The target is a DUF1844 domain-containing protein from a Planctomycetota bacterium.

Target sequence: MPEDAQAKAAPEKEPPAGEEEKEMSFEEAVETPEAKFTILVSSLATQVLVSLGQIENPLSKKKEVDLKSARFSIDLLQMLSDKTRGNLTDIEKRYLDGVLYRLRMGYVEASK

Starting antibody Fv, with heavy (HC) and light (LC) chains each numbered sequentially: VH: EVQLVESGGGLVQPGGSLRLSCAASGFKLEDDDMVWVRQAPGKGLEWVAFIFLLGGLKYYADTMKGRFTISRDNSKNTLYLQMNSLRAEDTAVYYCTREYDPNPDLAVWGQGTLVTVSS VL: DIQMTQSPSSLSASVGDRVTITCSASSSVSDVYWYQQKPGKSPKPWIYRTSNLASGVPSRFSGSGSGTDFTLTISSLQPEDFATYYCQHISFTTTTFGQGTKVEIK

In silico complex, binder last:
Amino acid sequence: MPEDAQAKAAPEKEPPAGEEEKEMSFEEAVETPEAKFTILVSSLATQVLVSLGQIENPLSKKKEVDLKSARFSIDLLQMLSDKTRGNLTDIEKRYLDGVLYRLRMGYVEASK
Amino acid sequence: EVQLVESGGGLVQPGGSLRLSCAASGFKLEDDDMVWVRQAPGKGLEWVAFIFLLGGLKYYADTMKGRFTISRDNSKNTLYLQMNSLRAEDTAVYYCTREYDPNPDLAVWGQGTLVTVSS
Amino acid sequence: DIQMTQSPSSLSASVGDRVTITCSASSSVSDVYWYQQKPGKSPKPWIYRTSNLASGVPSRFSGSGSGTDFTLTISSLQPEDFATYYCQHISFTTTTFGQGTKVEIK
Repeated sequence: MPEDAQAKAAPEKEPPAGEEEKEMSFEEAVETPEAKFTILVSSLATQVLVSLGQIENPLSKKKEVDLKSARFSIDLLQMLSDKTRGNLTDIEKRYLDGVLYRLRMGYVEASK
Repeated sequence: EVQLVESGGGLVQPGGSLRLSCAASGFKLEDDDMVWVRQAPGKGLEWVAFIFLLGGLKYYADTMKGRFTISRDNSKNTLYLQMNSLRAEDTAVYYCTREYDPNPDLAVWGQGTLVTVSS
Repeated sequence: DIQMTQSPSSLSASVGDRVTITCSASSSVSDVYWYQQKPGKSPKPWIYRTSNLASGVPSRFSGSGSGTDFTLTISSLQPEDFATYYCQHISFTTTTFGQGTKVEIK
């Protein structure tokens, strides 16, 4: 399915007002990323960041810490690392390793 | 082989706007998270904005929120920083960078582009 | 939200001197990163994850520390080491630099 259906959406957006809103531009909101391993990693990393309270929860609209959910999602990323061992490009492996390192640092900092 | 080249800096009046570009070569921008960092003349380094691979997540330093927008165009392999409502304190050299850990040798910095905000 | 404070802000030293630069975090961090920057150049990664030298960094440099207190040490200062050194803490969504320490020739 082509992505052009989103591009026809009405141009009714006004500029953002202040804080963290308008985090996704209109262009980015209608653009579907190519399905790649690094996008899967980034998506799981986003779930961890929500659970660490570093970005707001999309349902509650608040930054909330849920260390059990954060740990579970980090464990999913580690499982991906284990299952893909020896089968990643250099870029994919470096990205996954970097994401895991940074998320674990965030987990430790959130748990103090 | 791996390079980041910033452009689009220049002299602009307070309240004005400017768009910086960061052209990447030797890797695809869509494969990494990207950061803008700035350095005022004679001052230290200050992070500005961060964009995830999943291009919906962007983070800004508090002083830039609402004024600056980070984005990228994967078809052009180019990162952008749209700067609006510019102030004198935004005068700086702006760098784009690809930060990595655990291998810092893959951390790539551009040469920077100078933005001067002056009457 | 973590603040990184470097000390001293500048220092003057002679070739051959032992130089120590400190970086203090406002709360406990897992690791810090160090960059070397020369005038007119972009910063270069220098020390990563507190104590590991980046590729090409001379062995006279070392890093150490834990918790809130971290150091960069040059055992015998050389002419090419006169530069500004920055420490950095990275979280996933933010990064914080120290204000820098300028190392000058005496």

Every structure here, and the effect of every edit, is predicted by computation rather than measured.

The first step, HC Leu57→Phe, leaves predicted affinity about the same. In CDR-H2, the leucine rests against target Thr46, while the phenylalanine meets target Ser42 in a different binding pose. The ring trades one contact for another, and the starting sequence remains the working design.

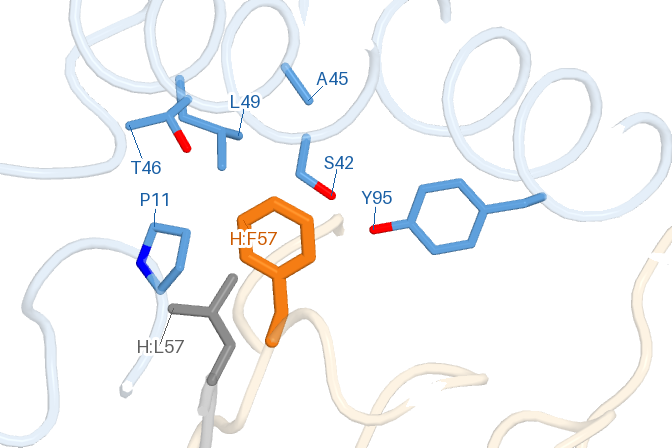
HC Leu57→Phe near target Ser42 and Thr46, with the old side chain gray, the new one orange and target residues blue. Throughout, dashed lines are the polar contacts of just the one model drawn; the discussion ignores those that don't recur across predictions.

Next come HC Leu54→Val and HC Leu106→Asn, and the computed outcome is flat for binding. Valine keeps the backbone hydrogen bond and packing with target Ser42 but lets go of its neighbor Ser43. Asparagine, like leucine before it, lies against target Arg94. As the pose shifts, a hydrogen bond to target Glu109 passes from LC His89 to LC Thr94. Neither edit is kept.

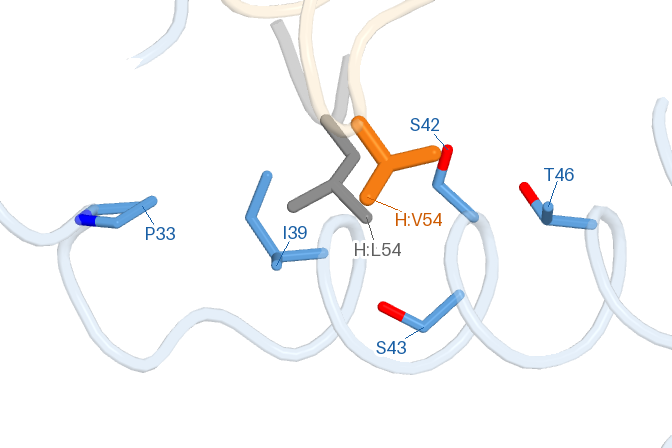
HC Leu54→Val beside target Ser42 and Ser43.

After HC Leu106→Tyr, the binder is expected to roughly match the working design in affinity. Tyrosine also leans on target Arg94, suggesting that this CDR-H3 position tolerates quite different side chains. Leucine stays.

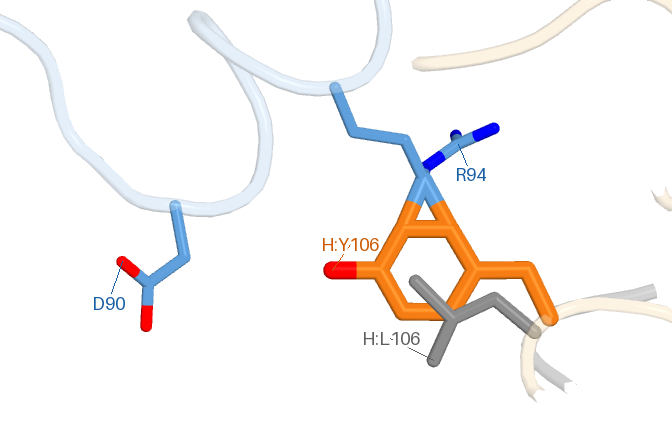
HC Leu106→Tyr with target Asp90 and Arg94.

In the model, HC Leu53→His with LC Arg49→Lys appears to leave the binder worse at binding. The leucine sat against target Thr38, Ser42 and Tyr95, and the arginine against target Tyr101. The variant cannot be placed reliably, so there are no new contacts to explain the loss. Both edits are dropped.

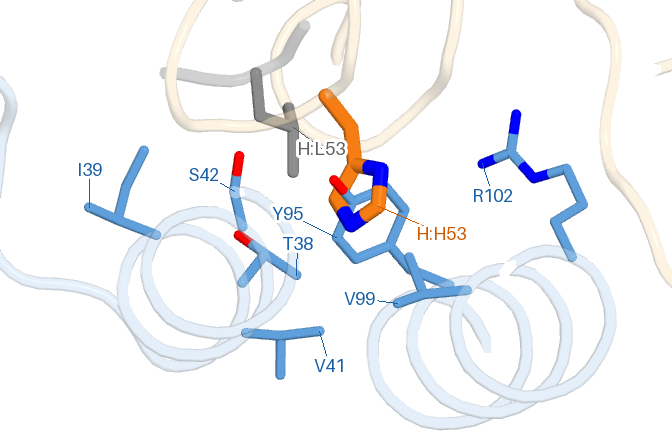
HC Leu53→His, overlaid on the earlier pose, near target Thr38, Ser42 and Tyr95.

The variant with HC Asp101→Leu and LC Thr93→Asn, modelled with the target, is seemingly a much stronger binder. The CDR-H3 aspartate only grazed target Arg94 and Gly98, whereas leucine settles against target Tyr101 and Met105. An aromatic ring and a methionine plausibly suit a hydrocarbon partner better than a carboxylate, which is costly to strip of water. LC position 93 stays peripheral, brushing target Gln54.

The pose also shifts, bringing HC Phe50 onto target Arg102 and HC Asp31 onto target Tyr95, while salt bridges to target Lys36 break. The edits arrive together, so neither can claim the gain alone. Both enter the working design.

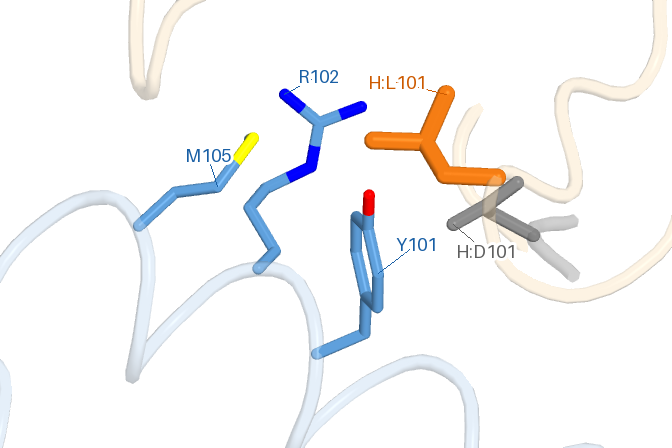
HC Asp101→Leu among target Tyr101, Arg102 and Met105.

Pairing LC Ile90→Gln with LC Asn93→Ser gives no real change in predicted affinity. Glutamine skims target Arg102 and Met105 as isoleucine did, and serine gives up a faint contact with target Gln54. These CDR-L3 side chains probably contribute little directly, and the edits are set aside.

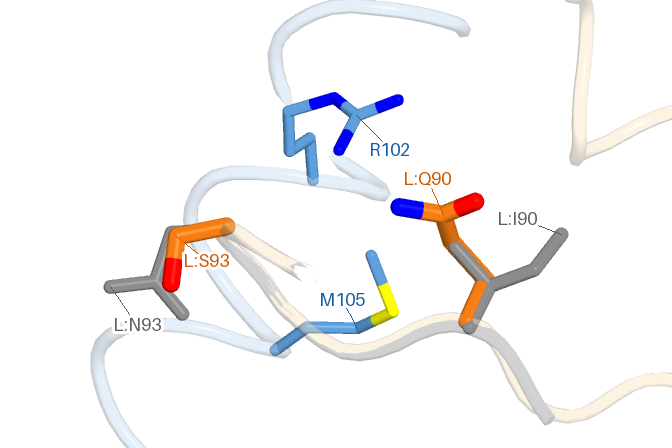
LC Ile90→Gln and LC Asn93→Ser, with target Arg102 and Met105.

For LC Arg49→Leu with LC Phe92→Arg, the computed outcome is strongly negative for binding. The phenylalanine nestled among target Leu49, Gln54, Arg102 and Gly106, with backbone hydrogen bonds to target Arg102 and Glu109, while LC Arg49 lay on target Tyr101. No dependable pose emerges for the variant. Replacing a well-packed ring with a positive charge beside target Arg102 is a plausible cause, though the other edit may contribute. Neither survives.

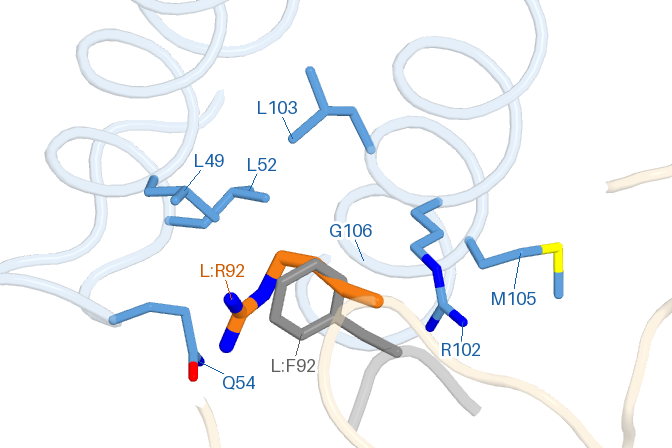
LC Phe92→Arg amid target Leu49, Gln54, Arg102 and Gly106.

After HC Phe50→Trp and HC Tyr100→His, the binder is predicted to suffer a large loss in affinity. Tryptophan still meets target Arg102. Histidine keeps the packing on target Arg94 and the hydrogen bond to its backbone, but no longer covers target Gly98. Elsewhere, the shifted pose sheds contacts with target Arg94, Tyr95 and Val99. Changing these ring sizes may unseat the binder along that helix, and both edits are discarded.

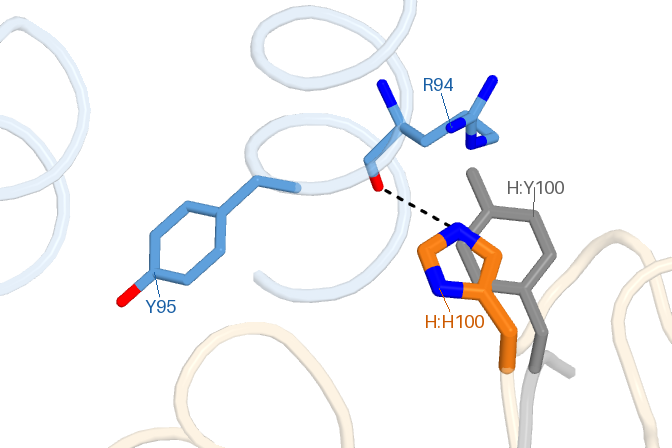
HC Tyr100→His next to target Arg94 and Tyr95.

In the model, HC Pro102→Met with LC Ser28→Asn appears to make binding far worse. Proline fitted against target Gly98 and Tyr101, but methionine holds only the latter, and HC Tyr100 also slips off target Gly98. LC position 28 hardly reaches target Lys112 either way. Proline's rigidity may help shape CDR-H3, although this pair cannot establish that. The working design is unchanged.

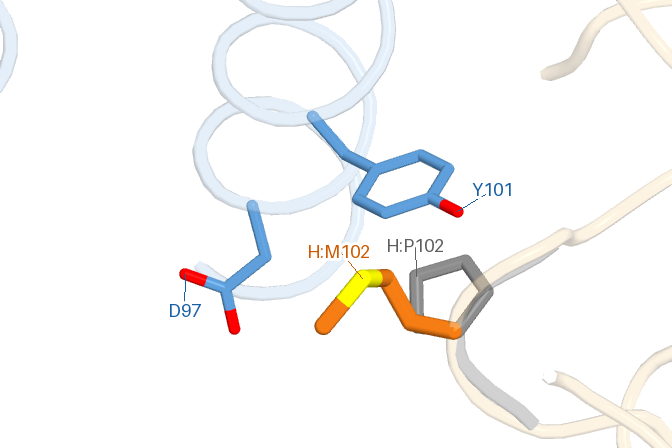
HC Pro102→Met near target Asp97 and Tyr101.

Modelled as a single edit, HC Leu54→Val seemingly makes a stronger binder. Valine touches the same target residues as leucine now does, Ser42, Ala45 and Leu49, while nearby HC Phe52 gains packing against target Leu103. The shorter side chain may let CDR-H2 sit closer. This edit made no difference earlier, but it then had a companion edit and different surroundings. This time it is carried forward.

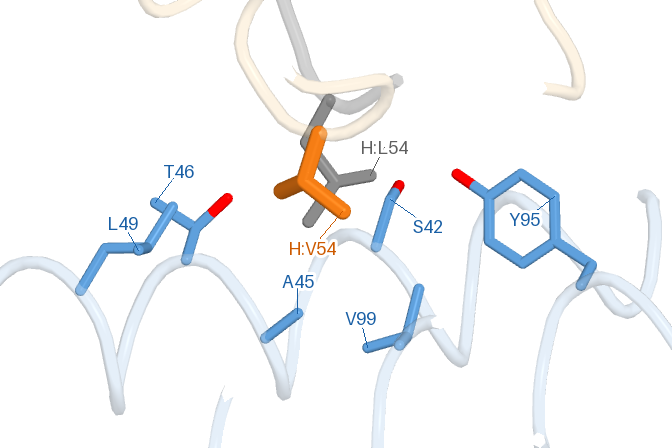
HC Leu54→Val facing target Ser42, Ala45 and Leu49.

Combining LC Arg49→Tyr with LC Asn93→Tyr brings a steep fall in predicted affinity. The first tyrosine preserves the contact with target Tyr101, and the second turns a glancing touch on target Gln54 into real packing. However, LC Tyr33 loses its hydrogen bond to target Tyr101, and HC Leu106 leaves target Arg94. The bulky rings may be accommodated at the expense of other contacts. Neither is kept.

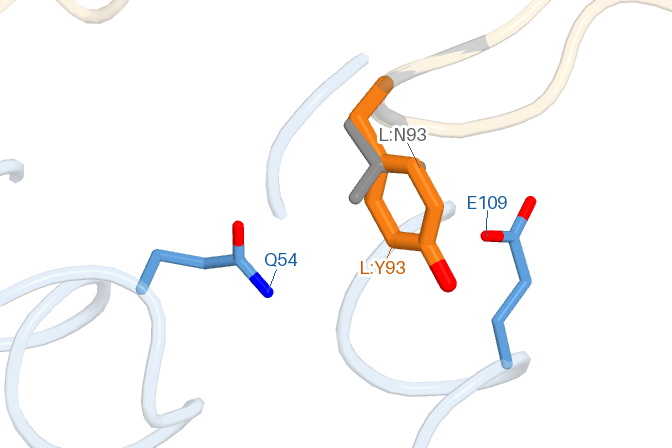
LC Asn93→Tyr with target Gln54 and Glu109.

Computed against the working design, HC Asp31→Tyr is neutral for binding. The CDR-H1 aspartate made only light contact, while tyrosine spreads across target Thr38, Ile91 and Tyr95. The contacts do not explain why this extra packing earns nothing, and aspartate stays.

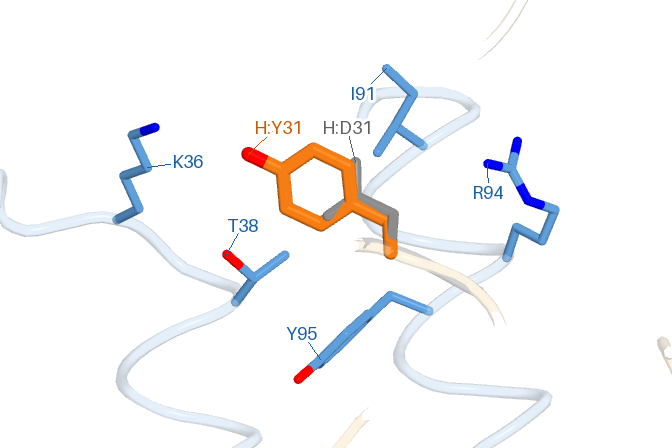
HC Asp31→Tyr alongside target Thr38, Ile91 and Tyr95.

After HC Leu53→Lys and LC Ile90→Val, the binder is expected to gain affinity. Lysine, whose long hydrocarbon stem can lie along a ring, keeps leucine's contact with target Tyr95 but not with target Val99. The new valine just brushes target Met105. The pose shifts, and CDR-H3 loses its hydrogen bond to target Arg94 and some packing on target Gly98 and Met105, so the contacts leave the gain unexplained. Both edits join the working design.

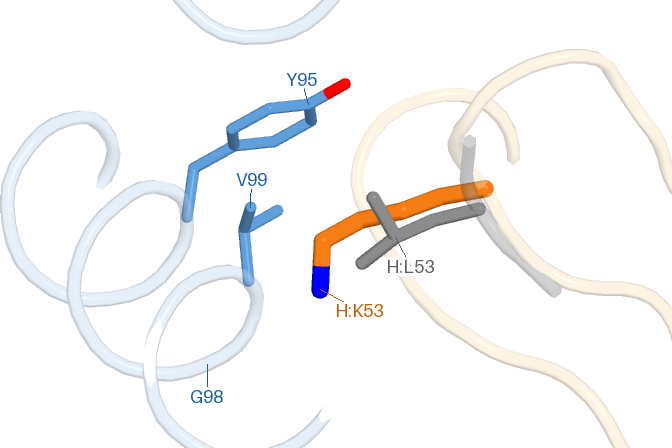
HC Leu53→Lys by target Tyr95, Gly98 and Val99.

The step with HC Lys28→Asp and HC Asp31→Tyr yields about equal predicted affinity. Removing the lysine takes a like charge away from target Lys36, but aspartate finds no lasting partner. Tyrosine again covers target Thr38, Ile91 and Tyr95, while HC Glu30 loses the salt bridge it had regained with target Lys36. These effects may cancel, and neither edit is adopted.

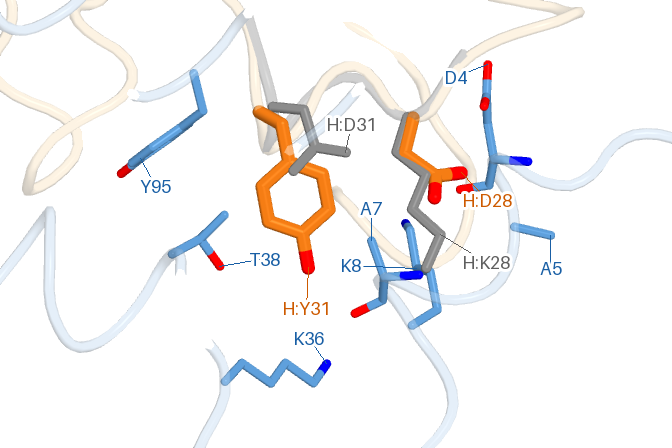
HC Lys28→Asp and HC Asp31→Tyr, with target Lys36, Thr38 and Tyr95.

For HC Leu101→Met with LC Ser91→Tyr, computed binding is level with the working design. Methionine rests on target Tyr101 as leucine did, consistent with that spot accepting either hydrophobic chain. The new tyrosine presses against target Glu109, which serine scarcely reached. CDR-H3 recovers contacts with target Arg94 and Gly98, but HC Val54 comes off target Ser42. The edits are left out.

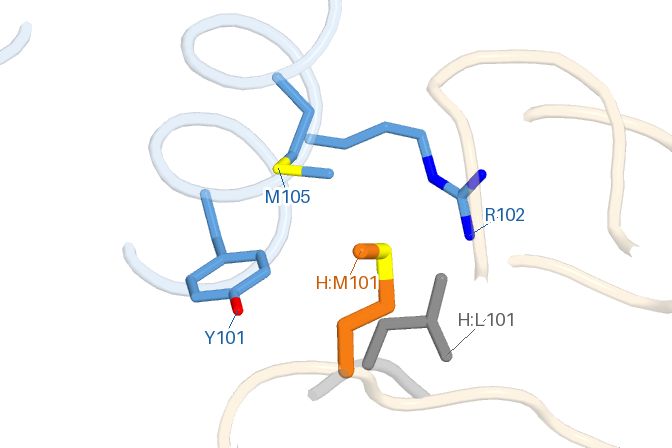
HC Leu101→Met near target Tyr101, Arg102 and Met105.

The best design overall carries HC Leu53→Lys, HC Leu54→Val, HC Asp101→Leu, LC Ile90→Val and LC Thr93→Asn. Its interface is confidently modelled, and it is predicted to bind far better than the start.

Final sequence: VH: EVQLVESGGGLVQPGGSLRLSCAASGFKLEDDDMVWVRQAPGKGLEWVAFIFKVGGLKYYADTMKGRFTISRDNSKNTLYLQMNSLRAEDTAVYYCTREYLPNPDLAVWGQGTLVTVSS VL: DIQMTQSPSSLSASVGDRVTITCSASSSVSDVYWYQQKPGKSPKPWIYRTSNLASGVPSRFSGSGSGTDFTLTISSLQPEDFATYYCQHVSFNTTTFGQGTKVEIK

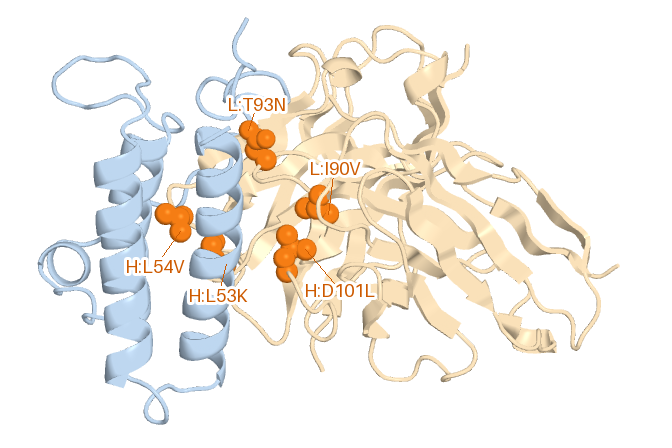
The final complex, with the target pale blue, the binder pale orange and side chains that differ from the start as orange spheres.

Against this target, the predictions favor snug hydrophobic and aromatic packing along the helix running from Arg94 to Glu109. Target Arg102 is the hub, flanked by the rings of HC Phe50, HC Phe52 and LC Phe92 and salt-bridged to HC Asp33 and HC Glu99. In CDR-H3, they favor leucine or methionine at HC position 101 against target Tyr101, between HC Tyr100 and HC Pro102. A compact valine at HC position 54 suits target Ser42, Ala45 and Leu49 on another helix. Lysine at HC position 53 fits against target Tyr95, though its benefit is seen only together with LC Val90.

The predictions argue against putting a positive charge at LC position 92, resizing the rings at HC positions 50 and 100, or replacing HC Pro102 or LC Arg49, with the caveat that each warning comes from paired edits. Adding aromatic bulk at HC positions 31, 57 or 106 is tolerated but brings no predicted gain.